The target is a thiol:disulfide interchange protein from an Alphaproteobacteria bacterium.

Target sequence: MKKWQFVLAGALVSLNAFAAPMTIDVKTLPMDLSFERVKGDGSRNMYLFCDLDCSHCQRTESFLHSLDNVKIHTFVMPVASYHPDAPRKTNAIWCSEDKVKAWQEWYDMRALPADAKDCAAPLEKIDEYAHGQGIYLPAVIFEDGTTYTAEDFIYATRTPEMLKSLLDEHSAKKK

Starting binder: MTAEERVARVFAEYRRRHPNFLREPLPPAALASLRERIRGEIRRARASSAEEGEEAADDAEVEDFIPF

Co-folded model of the target and the binder:
């Protein structure tokens, strides 16, 4: 009693909608764990989570020159499991006399400050916040809380024009 | 369907099987399989486009789709 019927493999193509961006309440951001760069009048806010060894963060940094009228808040979040030397480099930048200058010199010249002896960047706190919110690297949060994380970030921000359009769309114009 | 849309579906599948894979690495064999899945999806997207044909993706193109 063996009836093996030929089962036509029906190709059930499940068309998943593109994942909608997630939303984070920007009032929950641990702002004392970030550093700020101001462009123009600084009237808008944008929040980045980046690992300095991530090539997509390198690409995004090059796009920032095309933005205006925004405060760019950066949370440094090295992922040692993918980038083993990123925590050391991040700590050197965070603990330097001028975090913003050191961060920019890394991107411009691959230059690092000396390793710090008696200072530790708050990497565990940043990591705990990010993963508690569902933020994975790389990520951007806009002023209305719209958040792009991981591959959604990469795919939504491939050009400086795409990043600028998202900033313009998701920044509150009124108070 | 674009290569990005195809690959996003692959990532959705991998998240279901490995909920924290973007935080904790996949085993080496699973990571190699993921990369080959992505390569395949890029190829399929190109094959469906009259402008690009059936060009194989190189390793750099595959890595460009990966957030880590």
């Amino acid at each position: 009693m063996k009836k093996w019927q030929f089962v036509l493999a029906g190709a059930l193509v499940s068309l998943n909608a593109f994942a909608a961006p997630m939303t984070i309440d920007v009032k929950t951001l641990p702002m004392d764990l970030s550093f700020e760069r101001v462009k123009g009048d600084g009237s808008r806010n944008m929040y980045l989570f980046c690992d300095l060894d991530c090539s997509h963060c390198q690409r995004t940094e090059s796009f920032l020159h095309s933005l205006d009228n925004v405060k760019i808040h950066t949370f440094v979040m090295p992922v040692a499991s993918y980038h083993p030397d990123a925590p050391r480099k991040t700590n050197a930048i965070w603990c330097s006399e001028d975090k913003v200058k050191a961060w920019q010199e890394w991107y411009d010249m691959r230059a690092l400050p000396a390793d710090a002896k008696d200072c530790a960047a708050p990497l565990e706190k940043i990591d705990e916040y990010a993963h508690g919110q569902g933020i994975y690297l790389p990520a951007v949060i806009f002023e209305d809380g719209t958040t792009y994380t991981a591959e959604d970030f990469i795919y939504a921000t491939r050009t400086p024009e795409m990043l600028k359009s998202l900033l313009d769309e998701h920044s509150a114009k009124k108070k | 369907m674009t290569a990005e849309e195809r690959v996003a579906r692959v990532f959705a599948e991998y998240r279901r099987r490995h909920p924290n894979f973007l935080r904790e690495p996949l085993p080496p064999a699973a990571l190699a399989s993921l990369r080959e899945r992505i390569r395949g999806e890029i190829r399929r997207a190109r094959a469906s486009s009259a402008e690009e044909g059936e060009e194989a993706a190189d390793d750099a193109e595959v890595e460009d789709f990966i957030p880590f």

Nothing here is measured in a lab: every structure and effect is a computed prediction.

## Variant 1

Binder Ala8 grazes the target's Tyr155, while Arg17, also in helix 1, has no steady target contact. What do Ala8→Ser and Arg17→His do?

The predicted effect is positive, and this becomes the working design. Ser8 brushes target Glu151, Asp152 and Tyr155, while His17 stays clear. A small hydroxyl may suit that polar patch, though neither mutation is tested alone.

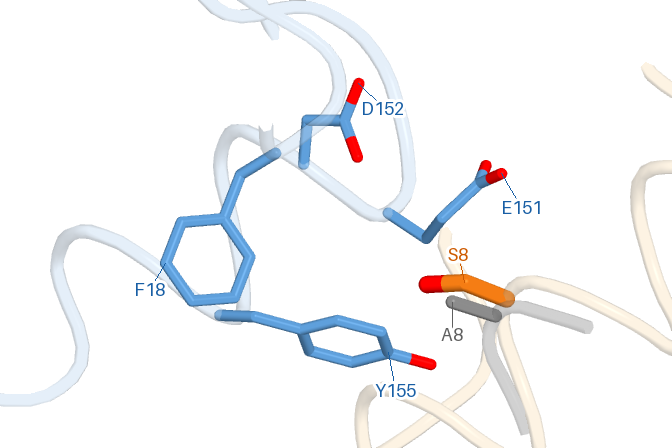
Ala8→Ser near target Glu151, Asp152 and Tyr155, with the old side chain gray, the new orange and the target blue. Throughout, dashed lines are the polar contacts of just the one model drawn; the text goes by what most predictions agree on, which may be fewer bonds.

## Variant 2

Binder Glu5 in helix 1 skims target Phe18, and loop residue Pro25 rests against target Ser81 and Tyr82. How do Glu5→Met and Pro25→Asp fare?

They score below the working design and are dropped. Met5 lies against target Asn16 and Phe18, and Asp25 keeps proline's partners. The contacts don't explain the decline.

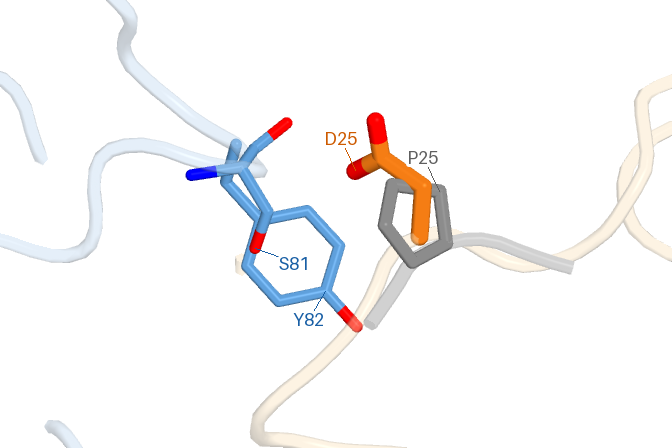
Pro25→Asp beside target Ser81 and Tyr82.

## Variant 3

Binder Phe65 in helix 3 leans on target Tyr155 and shares a backbone hydrogen bond with it; Tyr14 and Ala30 lack lasting contacts. What follows from Tyr14→Leu, Ala30→Val and Phe65→Tyr?

Predicted affinity holds about level, so none is kept. Tyr65 preserves both interactions, probably because the ring remains. Leu14 and Val30 stay off the target, and binder Arg23 stops touching target Tyr136.

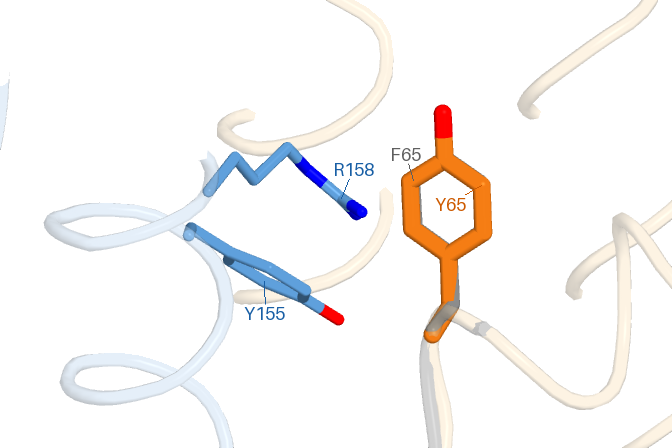
Phe65→Tyr with target Tyr155 and Arg158.

## Variant 4

In the binder's loops, Leu22 and Arg23 touch target Tyr136, and Phe68 touches Tyr82. Arg23 also presses on target His131, hydrogen-bonds to it and has a backbone bond with Ser81. What about Leu22→Tyr, Arg23→Leu and Phe68→Val?

Predicted affinity falls sharply, and the variant is discarded. No reliable binding arrangement emerges. Crowding at 22, lost polar bonding at 23 or a missing ring at 68 could each contribute.

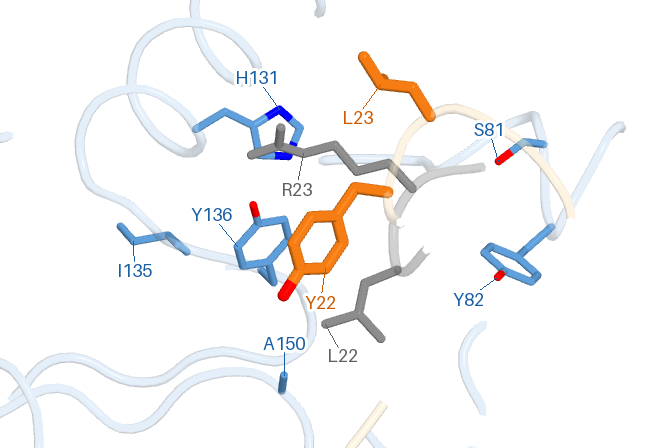
Leu22→Tyr and Arg23→Leu laid onto the earlier pose, near target Tyr82, His131 and Tyr136.

## Variant 5

Binder loop residue Phe21 has a backbone hydrogen bond with target Tyr82, and Arg23 meets Ser81, His131 and Tyr136. What happens with Phe21→Trp and Arg23→Ile?

The predicted effect is negative, so the working design stands. Both backbone bonds survive, and Ile23 still touches His131 and Tyr136. However, its hydrocarbon side chain cannot hydrogen-bond to His131, a plausible cost, though Trp21 may share the blame.

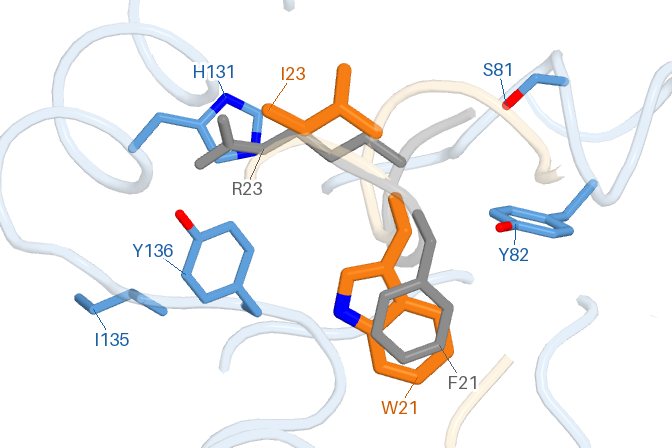
Phe21→Trp and Arg23→Ile near target Ser81, Tyr82, His131 and Tyr136.

## Variant 6

From binder helix 1, Phe11 lies against target Glu151 and Arg15 forms a salt bridge with it; Ala30 makes no contact. How do Phe11→Leu, Arg15→Leu and Ala30→Leu compare?

They score far below the working design and are rejected. The binder's placement becomes uncertain, perhaps because Glu151 loses both an aromatic neighbor and a positive partner.

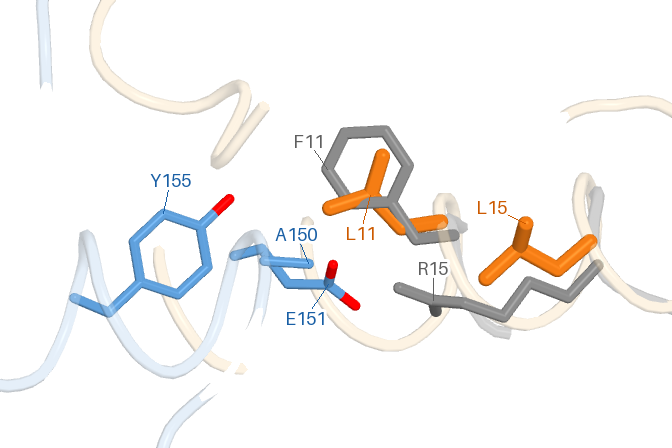
Phe11→Leu and Arg15→Leu laid onto the earlier pose, near target Ala150, Glu151 and Tyr155.

## Variant 7

Binder Pro25 sits against target Ser81 and Tyr82, whereas Ser49 in helix 2 has no steady partner. What comes of Pro25→Gly and Ser49→Ala?

Predicted affinity rises, and both mutations join the working design. Gly25 gains a backbone hydrogen bond with Ser81, and others link binder Glu63 to target His56 and binder Asp64 to target Arg158. Glycine's flexibility may let the loop settle, while Ala49, still off the target, may steady its helix.

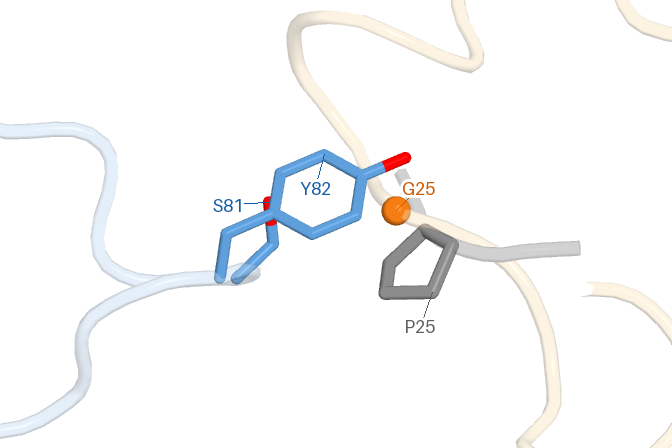
Pro25→Gly beside target Ser81 and Tyr82.

## Variant 8

Binder Ala30 remains off the interface, with Phe65 on target Tyr155. Do Ala30→Val and Phe65→Tyr matter without the mutation at 14?

The prediction barely moves, and neither is retained. Val30 finds no partner and Tyr65 reproduces phenylalanine's contacts, so the extra hydroxyl seems to add nothing.

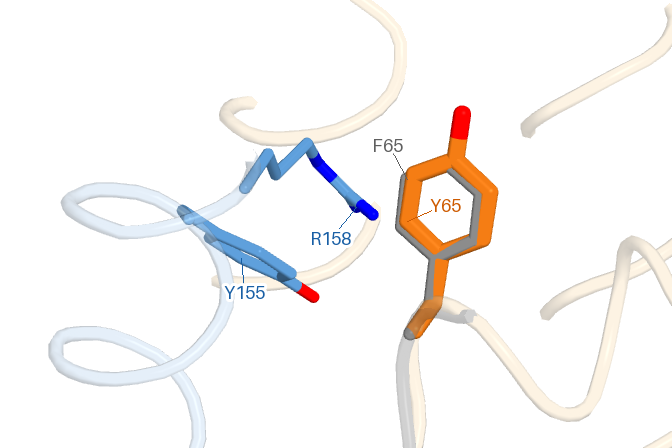
Phe65→Tyr near target Tyr155 and Arg158.

## Variant 9

Binder Glu63 in helix 3 has a backbone hydrogen bond with target His56; Tyr14 and loop residue Asp58 have no stable target contacts. What do Tyr14→Leu, Asp58→Thr and Glu63→Asp bring?

This variant scores above the working design and replaces it. Asp63 keeps the bond, Leu14 and Thr58 gain no partners, and binder Arg23 loses touch with target Tyr136. The contacts leave the gain unexplained, and no single mutation can be credited.

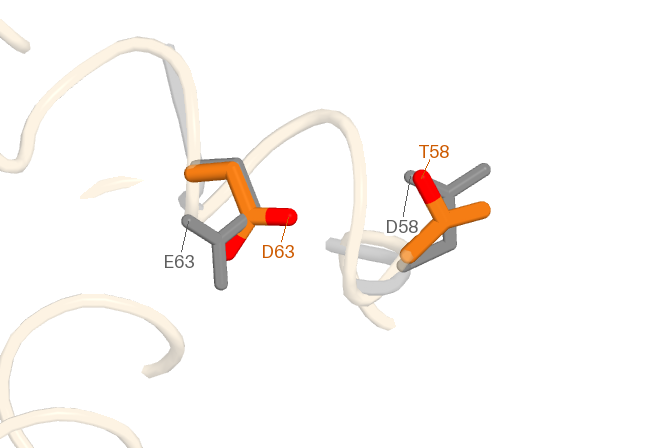
Asp58→Thr and Glu63→Asp, with no target residue close enough to show.

## Variant 10

Binder Phe11 rests on target Glu151, and loop residue Leu26 has a backbone hydrogen bond with target Tyr82. How do Phe11→Gln and Leu26→Met turn out?

The predicted effect is strongly negative, and both are abandoned. No dependable complex is modelled. Methionine could keep a backbone bond, so suspicion falls on losing Phe11's broad ring, as in variant 6.

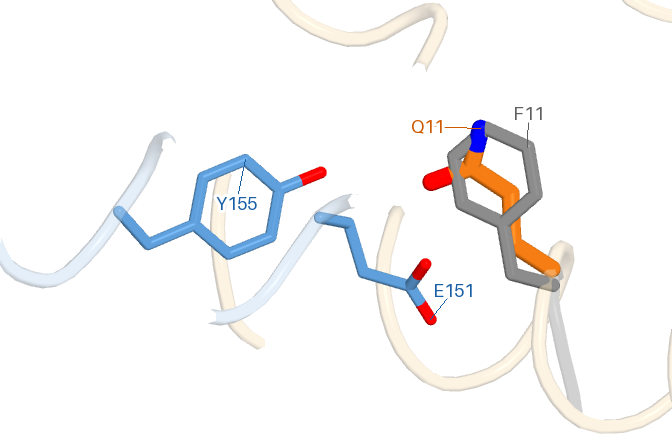
Phe11→Gln laid onto the earlier pose, beside target Glu151 and Tyr155.

## Variant 11

Binder Glu4 in helix 1 touches target Tyr155 and forms a salt bridge with Arg158, while Leu22 nestles against Tyr136. What results from Glu4→Lys and Leu22→Thr?

Predicted affinity falls steeply, leaving the working design in place. The binder has no convincing position. Lysine may repel Arg158, and threonine offers Tyr136 less hydrophobic surface; either could be responsible.

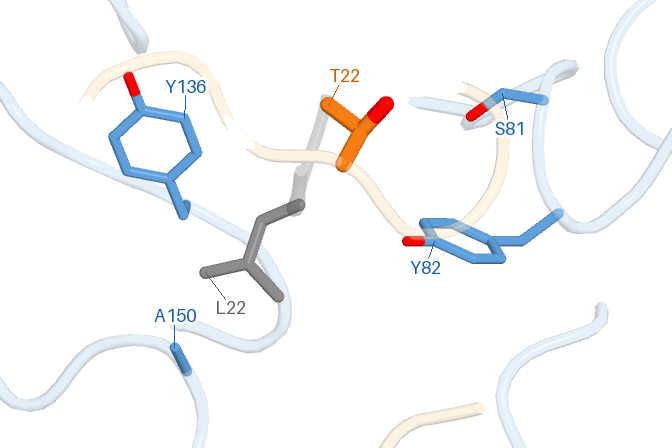
Leu22→Thr laid onto the earlier pose, near target Tyr82 and Tyr136.

## Variant 12

Neither binder Ser33 in helix 2 nor loop residue Ala57 steadily touches the target. What is the effect of Ser33→Ala and Ala57→Val?

The variant scores about even and is set aside. Both new side chains stay off the interface, which probably explains the tie.

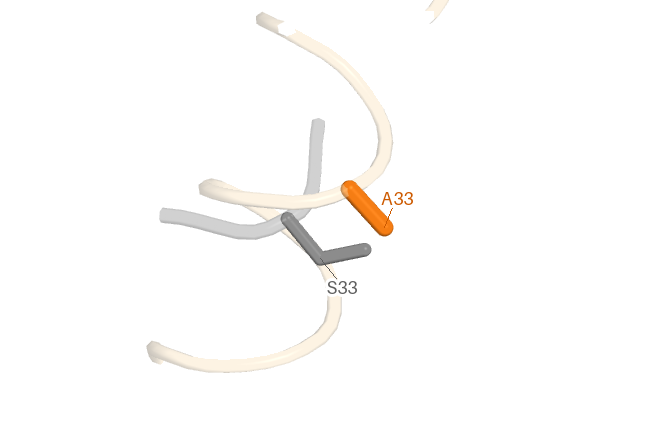
Ser33→Ala, with no target residue near enough to draw.

## Variant 13

Binder Phe65 still meets target Tyr155, and Ala30 has no partner. How do Ala30→Val and Phe65→Tyr perform in the updated working design?

The predicted effect is neutral, so neither goes forward. Tyr65 again keeps the packing and backbone bond, and Val30 adds no contact. Either ring appears to serve.

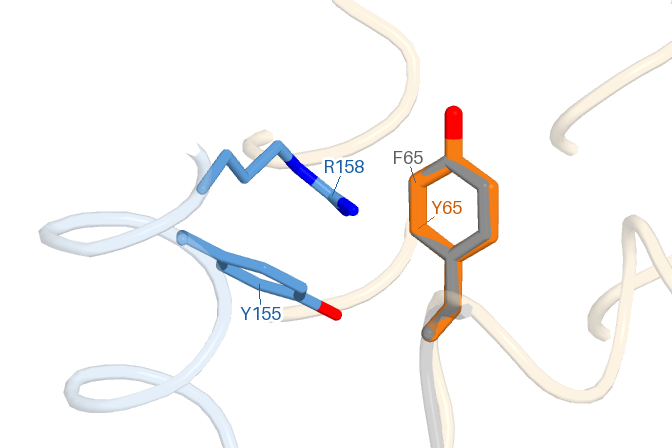
Phe65→Tyr alongside target Tyr155 and Arg158.

## Variant 14

Binder Ala29 and Ser33 lie in helix 2 without persistent target contacts. What do Ala29→Asp and Ser33→Ala change?

Predicted affinity is essentially unchanged, as is the working design. Neither new residue engages the target, suggesting that even an added charge matters little here.

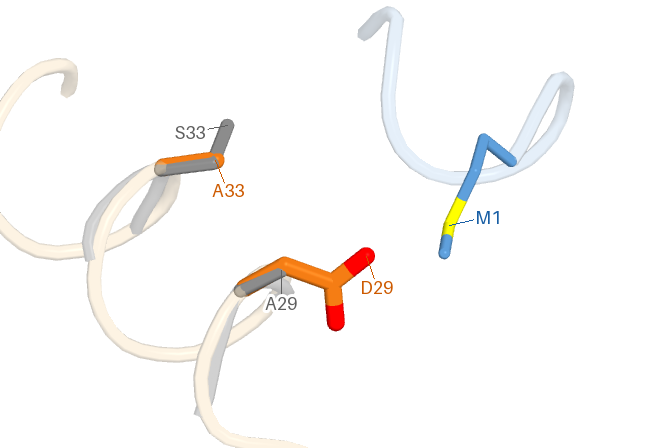
Ala29→Asp and Ser33→Ala with target Met1, the old binder laid onto the new pose.

## Variant 15

Binder Phe11 touches target Glu151. Arg23 now forms a salt bridge with target Asp127, alongside its contacts with Ser81 and His131. Where do Phe11→Asn and Arg23→Tyr lead?

The variant scores far below the working design and is dropped. No trustworthy pose appears. Asparagine lacks the ring and tyrosine the positive charge, so two likely anchors go together.

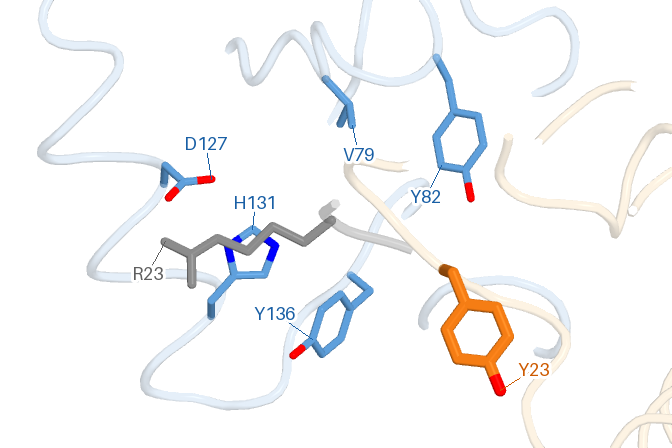
Arg23→Tyr laid onto the earlier pose, near target Asp127, His131 and Tyr136.

## What the predictions favor

Variant 9 is the best overall, scoring far above the start with a confidently predicted interface. It carries Ala8→Ser, Tyr14→Leu, Arg17→His, Pro25→Gly, Ser49→Ala, Asp58→Thr and Glu63→Asp.

Final binder: MTAEERVSRVFAELRRHHPNFLREGLPPAALASLRERIRGEIRRARASAAEEGEEAATDAEVDDFIPF

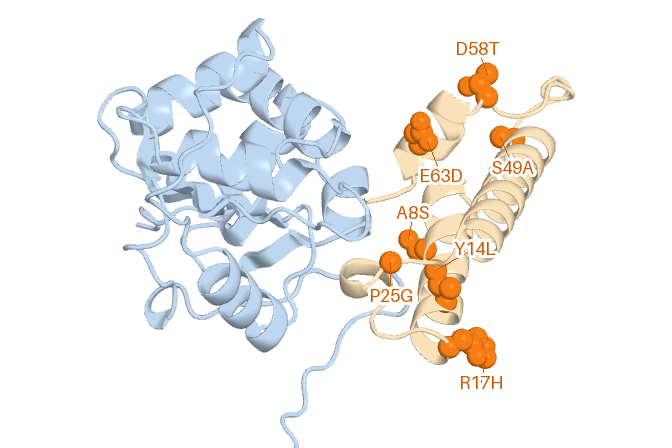
The final complex, target pale blue and binder pale orange, with mutated side chains as orange spheres.

With every mutation tested in company, individual preferences are inferences. In binder helix 1, the predictions favor acidic Glu4 opposite target Arg158, and aromatic Phe11 and basic Arg15 at target Glu151.

In the following loop, they favor hydrophobic Leu22 against target Tyr136, Arg23 reaching Asp127 and His131, and flexible Gly25 beside Ser81. Binder positions 21 and 26 make backbone bonds with target Tyr82.

Binder residues 63–66 form backbone bonds with target His56, Tyr155 and Arg158, and either phenylalanine or tyrosine suits position 65. Binder Pro67 rests on target Ala150 and Ile154, and Phe68 on Tyr82.

The predictions argue against removing the ring at binder position 11, reversing the charge at 4, replacing Leu22 with tyrosine or threonine, or swapping Arg15 or Arg23 for uncharged residues.